The target is a protein-tyrosine-phosphatase from Gammaproteobacteria: MPSGRPSVLFVCLGNICRSPTAEAVFRQKAKDAGLSCKIDSAGTHGYHIGKAPDKRSQEVGKARGYNFKGIQCRRVAKEDFTTFDYILAMDASNLDNLKAKAEEKYPDKTFTNMHLFLDFAESETKEVPDPYYGGRKGFELVLDLIEQASDGLIAHIRQQAR

The starting binder is a nanobody, numbered sequentially along its chain: QVQLVESGGGLVQPGGSLRLSCAASGFTFITYRMNWVRQPPGKGLEWVSGIDHFGDKKTYADSVEGRFTIIRDNDKKMVYLQMTSLKTEDTAVYYCARYVRRFGGRRELHEGQGTQVTVSS

The two are predicted to dock like this:
């Protein structure tokens, strides 16, 4: 049994659109499923440290009942690699950056906790798309994919925990 | 229940045209790329065409490119295949399909019951 309580970190580039949405969605779904998890999100870049999630992401998420309170942008830290059971990248570029940072900070360790988040989705879609240019429909698609992957992740965690 | 229901097949002469339709239900349609695949007589399944979530990116097998057009309507949850300049080699059962996978597993093709297209000289 890993650490007794699963821990999940969601990662995108800026930590203002995709990964905070994943944090908010997963937090609610885990709570509804009675699953106690340590849940956080972070960015591979530091442009937005301290800022709240993107207003458009919050709008579509809140319309479905998700809560974004207290989520603030932060950058991925060295300690994240050894703290979280699951480090879940929104896209391949995020995942590549994570792997590079892990190799740099821990050259003698092999980590198996880094995945694409949509690996847990039923759909074959591999990456959470950038909604910026797609308007509301783009933000809704992102949310639909995140919900599907969150359901899959919860199922996976439960299977591992008995 | 997940359903993919194809229609619009039939008998047509070489050079003719047909439009196939696929009605989707029971799953979140927008989260899937959609595909047409076909099974010619005595052969395995072959991929024909695919279309992404919003219809912005369409892909085609070499054998049909320039003759077939894939379309999706997300409001109606429909996929279409507009076929023109049909050849006898296009004779097959045509299936609307999506790929499904689970963590740690291979992706699997899930298709409907199919619609017969017969191109006879």
């Amino acid at each position: 049994m890993p650490s007794g309580r699963p821990s999940v970190l969601f990662v995108c580039l800026g930590n203002i659109c995709r990964s905070p949405t994943a944090e908010a969605v997963f937090r609610q779904k885990a709570k509804d499923a009675g699953l106690s998890c340590k849940i956080d999100s972070a960015g591979t870049h530091g442009y937005h440290i301290g800022k709240a999630p993107d207003k458009r992401s919050q709008e579509v998420g809140k319309a479905r009942g998700y809560n974004f309170k207290g989520i603030q942008c932060r950058r991925v830290a060295k300690e994240d690699f050894t703290t979280f059971d699951y480090i879940l990248a929104m896209d391949a570029s995020n995942l590549d950056n994570l792997k590079a940072k892990a190799e740099e900070k821990y050259p003698d360790k092999t980590f198996t906790n880094m995945h694409l988040f949509l690996d847990f989705a039923e759909s074959e879609t591999k990456e959470v798309p950038d909604p910026y240019y797609g308007g509301r429909k783009g933000f809704e698609l992102v949310l639909d994919l995140i919900e599907q992957a969150s359901d899959g992740l919860i199922a996976h965690i439960r299977q591992q925990a008995r | 229940q997940v359903q993919l229901v194809e229609s619009g097949g039939g008998l047509v002469q070489p050079g003719g045209s047909l439009r196939l339709s696929c009605a989707a239900s029971g799953f979140t349609f927008i989260t899937y790329r959609m595909n047409w695949v076909r099974q010619p007589p005595g052969k395995g399944l072959e991929w024909v065409s695919g279309i992404d979530h919003f219809g912005d990116k369409k892909t085609y097998a070499d054998s049909v490119e320039g003759r077939f057009t894939i379309i999706r309507d997300n409001d109606k949850k429909m996929v279409y295949l507009q076929m023109t300049s049909l050849k006898t080699e296009d004779t097959a059962v045509y299936y609307c399909a999506r790929y499904v996978r689970r963590f740690g597993g291979r992706r699997e093709l899930h298709e409907g019951q199919g619609t017969q297209v017969t191109v006879s000289s």

Every structure and binding effect here is computed rather than measured.

## Candidate 1: T31H

The binder's Thr31 rests against the target's Asp144 and Leu145, and its backbone hydrogen-bonds to Ser123. Would swapping in T31H be an upgrade? No, it is a predicted downgrade. The binder has no reliable pose, perhaps because a histidine ring is too bulky for this spot.

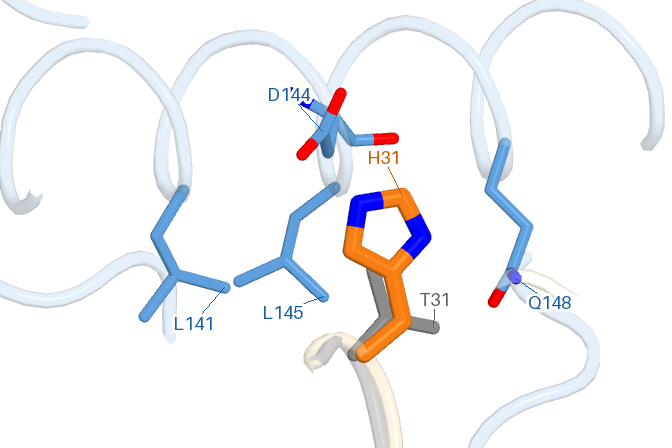
T31H overlaid on the earlier pose near target Asp144 and Leu145, with the old side chain gray, the new one orange and target residues blue. The close-ups each come from a single predicted structure, whose polar contacts are dashed; the text follows the consensus of the predictions, so the two can differ.

## Candidate 2: R101P

The binder's Arg101 forms a salt bridge with target Asp119, hydrogen-bonds to Leu118's backbone, pairs backbone to backbone with Glu122 and touches Glu124. Is the R101P variant a tighter or a looser binder? Looser, by prediction, with an uncertain placement. Proline has neither a positive charge nor a backbone NH, and either loss could matter.

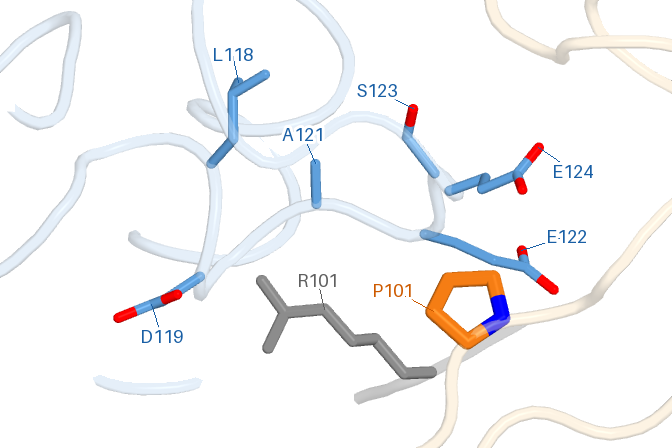
R101P near target Leu118, Asp119 and Glu122.

## Candidate 3: R98T

The binder's Arg98 makes a salt bridge with target Glu122. Is R98T a gain, a loss or a wash? A computed loss. No dependable complex emerges, plausibly because short, neutral threonine cannot replace the charge pairing.

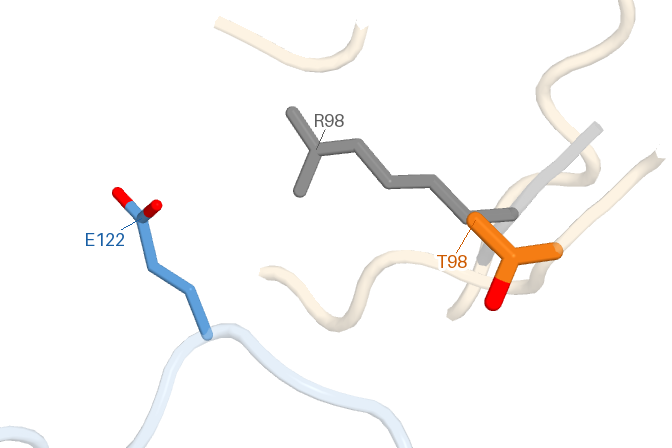
R98T beside target Glu122.

## Candidate 4: T31V

T31V replaces a hydroxyl with a methyl where the binder meets target Ser123, Asp144 and Leu145. Is it worth pursuing? Yes, it is predicted to bind better, and it becomes the working design.

Val31 keeps the same contacts, including the backbone hydrogen bond, although binder Tyr32 stops leaning on target Glu122. Valine is about threonine's size, and its greasier surface probably suits Leu145 better.

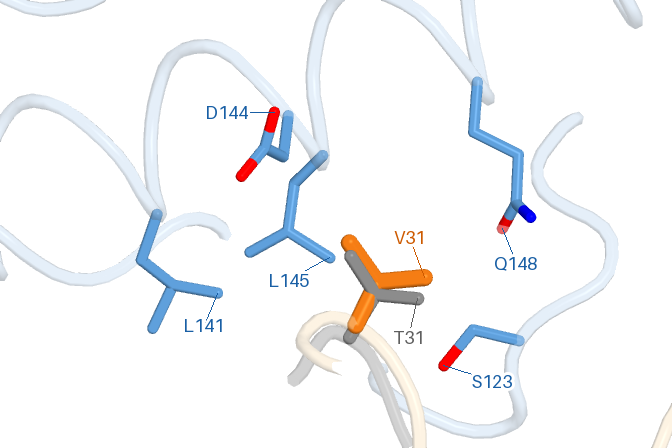
T31V with target Ser123, Asp144 and Leu145.

## Candidate 5: I30F

In the working design, Ile30 lies against Leu141 and Asp144 on a target helix. Would I30F be an upgrade? No, the prediction is a downgrade. Phe30 touches only Leu141, and binder Arg98 loses its salt bridge to target Glu122. The larger ring may nudge the binder out of position.

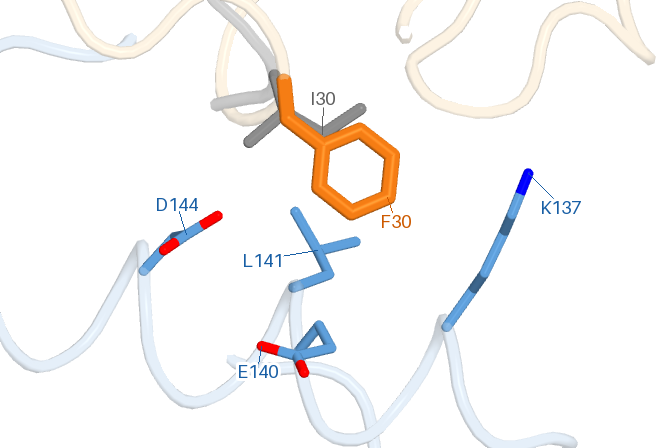
I30F near target Leu141 and Asp144.

## Candidate 6: R101M

Binder Arg101 now hydrogen-bonds to the target backbone at Leu118, Glu122, Ser123 and Thr125, while pairing with Asp119's charge. Does R101M bind more tightly or more loosely than the working design? Far more loosely, in the prediction, and no convincing pose appears. Methionine is long but uncharged and donates no side-chain hydrogen bonds, which suggests that reach alone is insufficient.

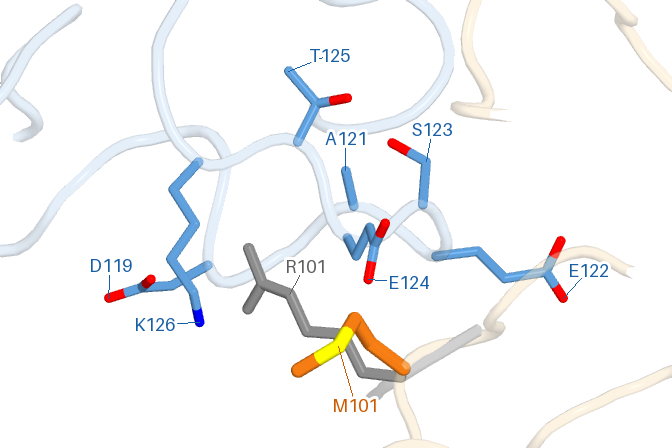
R101M beside target Asp119, Glu122, Ser123 and Thr125.

## Candidate 7: Y99R

The binder's Tyr99 sits against target Glu124. Does Y99R bring a gain, a loss or a wash? A large predicted loss, leaving the binding geometry unsettled. Arginine could in principle pair with the glutamate, but the aromatic ring may supply a shape that a flexible chain cannot.

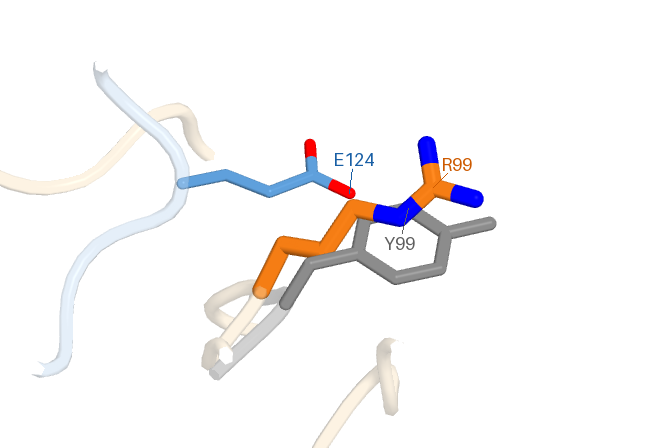
Y99R next to target Glu124.

## Candidate 8: F103S

The binder's Phe103 touches the target's Phe120. Is F103S worth pursuing? No, it is expected to bind far worse. The binder cannot be placed with confidence, possibly because small, polar serine removes a useful hydrophobic surface.

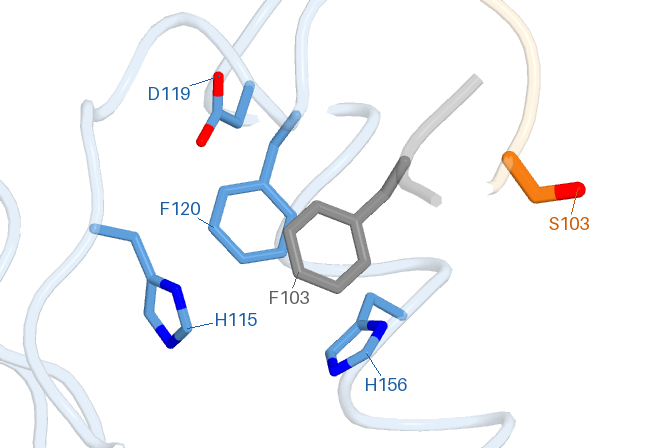
F103S overlaid on the earlier pose near target His115, Asp119, Phe120 and His156.

## Candidate 9: R107L

The binder's Arg107 forms a salt bridge with target Glu124. Would R107L be an upgrade? Yes, a predicted upgrade, and it joins T31V in the working design.

Leu107 rests against Glu124. Binder Arg101 also rearranges: it trades its salt bridge with target Asp119 for simple contact, touches Glu122 and gains a hydrogen bond to Glu124's backbone. Leucine may let the binder's loop settle more comfortably against the target's.

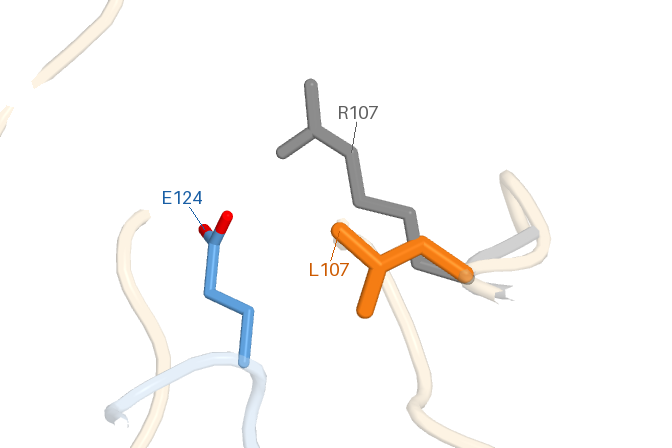
R107L beside target Glu124.

## Candidate 10: F103H

In this working design, Phe103 has no persistent contact with the target. Is the F103H variant tighter or looser? Far looser, as modelled. His103 has no lasting contact either, so the contacts do not explain the drop.

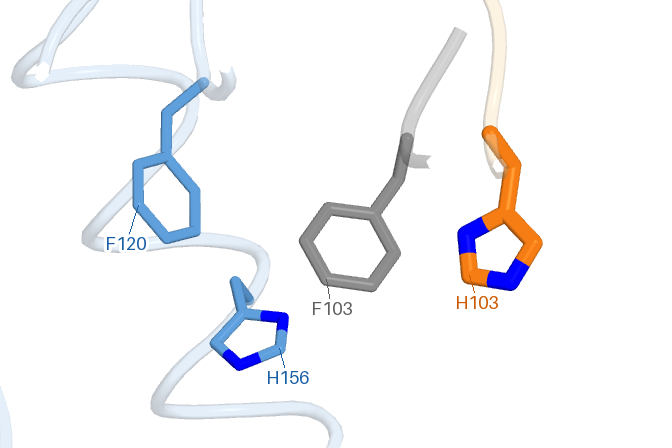
F103H near target Phe120 and His156.

## Candidate 11: V31L

Binder Val31 nestles against target Asp144 and Leu145, with its backbone bonded to Ser123. Is V31L a gain, a loss or a wash? A large computed loss.

Leu31 keeps the helix contacts and reaches target Gln148, but the Ser123 bond disappears. Binder His53, Phe54 and Arg101 also lose touch with target Leu141, Lys137 and Asp119, respectively. The extra carbon probably props the surfaces apart.

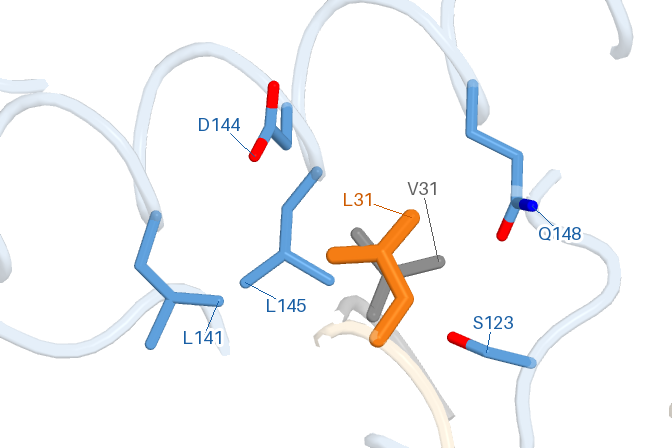
V31L among target Ser123, Asp144, Leu145 and Gln148.

## Candidate 12: Y32T

The binder's Tyr32 hydrogen-bonds to target Glu122 and Gln148 and lies against Ser123. Is Y32T worth pursuing? No, predicted binding is far worse, with no trustworthy pose. Threonine retains a hydroxyl but is probably too short to reach the same partners.

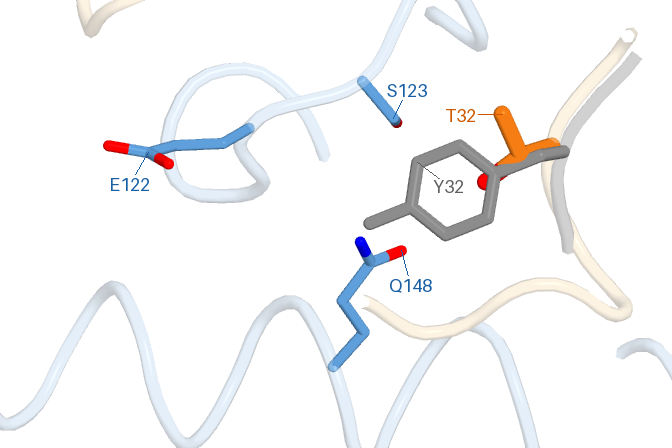
Y32T with target Glu122, Ser123 and Gln148.

## Candidate 13: F54M

The binder's Phe54 leans on target Lys137 and Leu141. Would swapping in F54M be an upgrade? No, a modelled downgrade. Met54 touches the same residues, while binder Arg101 loses contact with target Asp119. A flexible chain may cover this helical patch less effectively than a flat ring.

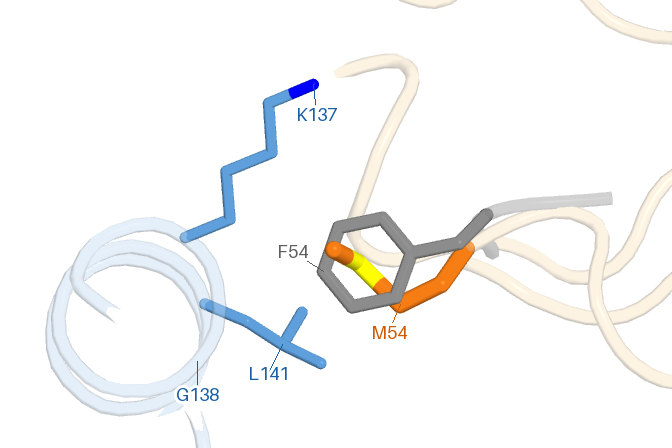
F54M near target Lys137, Gly138 and Leu141.

## Candidate 14: Y32N

Y32N puts an amide where binder Tyr32 links the target's Glu122 and Ser123 to Gln148. Is this variant tighter or looser than the working design? Far looser, by prediction, and its placement is doubtful. Like threonine, asparagine can hydrogen-bond, so what is missing is likely the ring's length and surface.

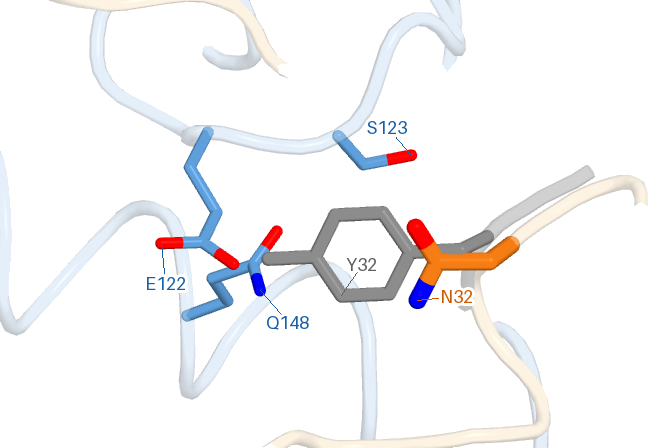
Y32N beside target Glu122, Ser123 and Gln148.

## Candidate 15: I30H

Binder Ile30 currently touches target Asp144. Is I30H a gain, a loss or a wash? A large predicted loss, without a well-defined complex. Together with the phenylalanine result, this suggests that rings fit poorly here.

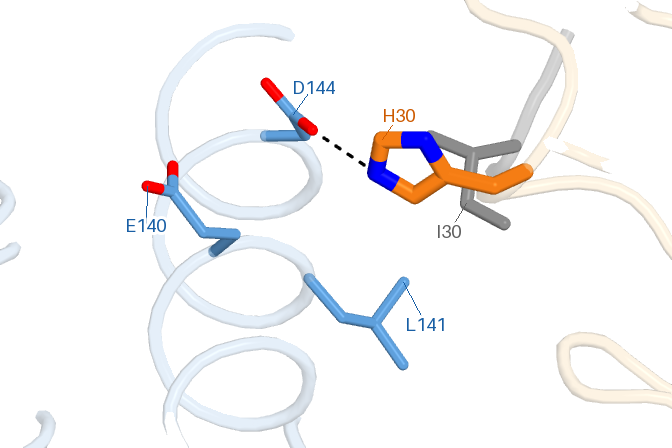
I30H near target Glu140, Leu141 and Asp144.

## Candidate 16: R101K

Binder Arg101 now touches target Asp119, Glu122 and Glu124 and hydrogen-bonds to the backbone from Glu122 through Thr125. Is R101K worth pursuing? Yes, it is predicted to bind far better, and it enters the working design.

Lys101 hydrogen-bonds to the target backbone at Leu118, Ala121 and Ser123, keeping the Asp119 contact and the backbone pairing with Glu122. Binder Phe103 also comes to touch Asp119. Lysine's compact charged tip likely fits this cluster of carbonyl oxygens better than arginine's broad, flat one.

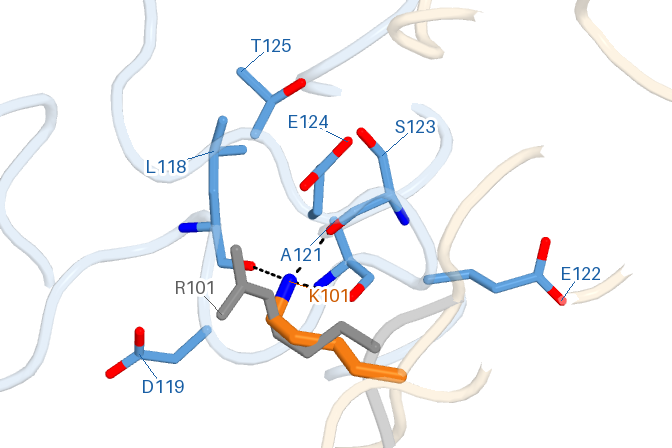
R101K among target Leu118, Asp119, Ala121, Glu122 and Ser123.

## What this target wants

The best design carries T31V+R107L+R101K and is predicted to bind far better than the start, with a confidently modelled interface: QVQLVESGGGLVQPGGSLRLSCAASGFTFIVYRMNWVRQPPGKGLEWVSGIDHFGDKKTYADSVEGRFTIIRDNDKKMVYLQMTSLKTEDTAVYYCARYVKRFGGRLELHEGQGTQVTVSS

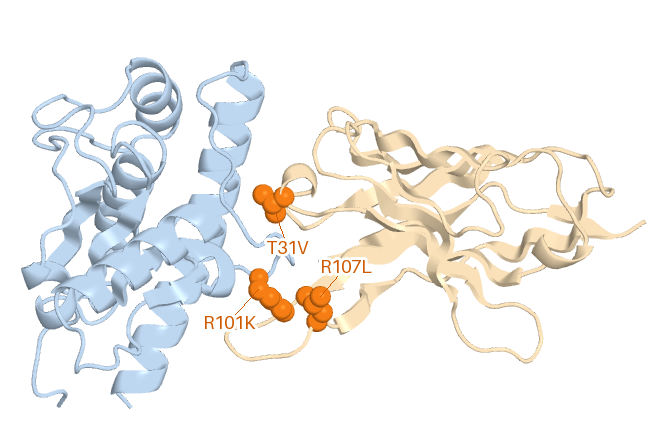
The final complex, with the target pale blue, the binder pale orange and the mutated side chains as orange spheres.

The predictions favor a binder that grips both the target's acidic loop, Ala121 to Thr125, and the helical surface from Lys137 to Gln148.

At the loop, binder position 101 does best with a positively charged hydrogen-bond donor, preferably lysine, while proline and methionine fare poorly. Binder Arg98 is worth keeping for its salt bridge to target Glu122, as is Tyr32 for spanning loop and helix. Yet an acidic surface does not call for positive charge everywhere: beside target Glu124, the binder's Tyr99 and Leu107 are both favored over arginine.

Along the helix, the predictions favor hydrophobic binder side chains of particular sizes: isoleucine at 30, valine at 31 and phenylalanine at 54. They also favor keeping binder Phe103, although its contacts vary between designs. The mutations to avoid are those that put rings at 30, extra bulk at 31, short polar side chains at 32, methionine at 54 or polar side chains at 103.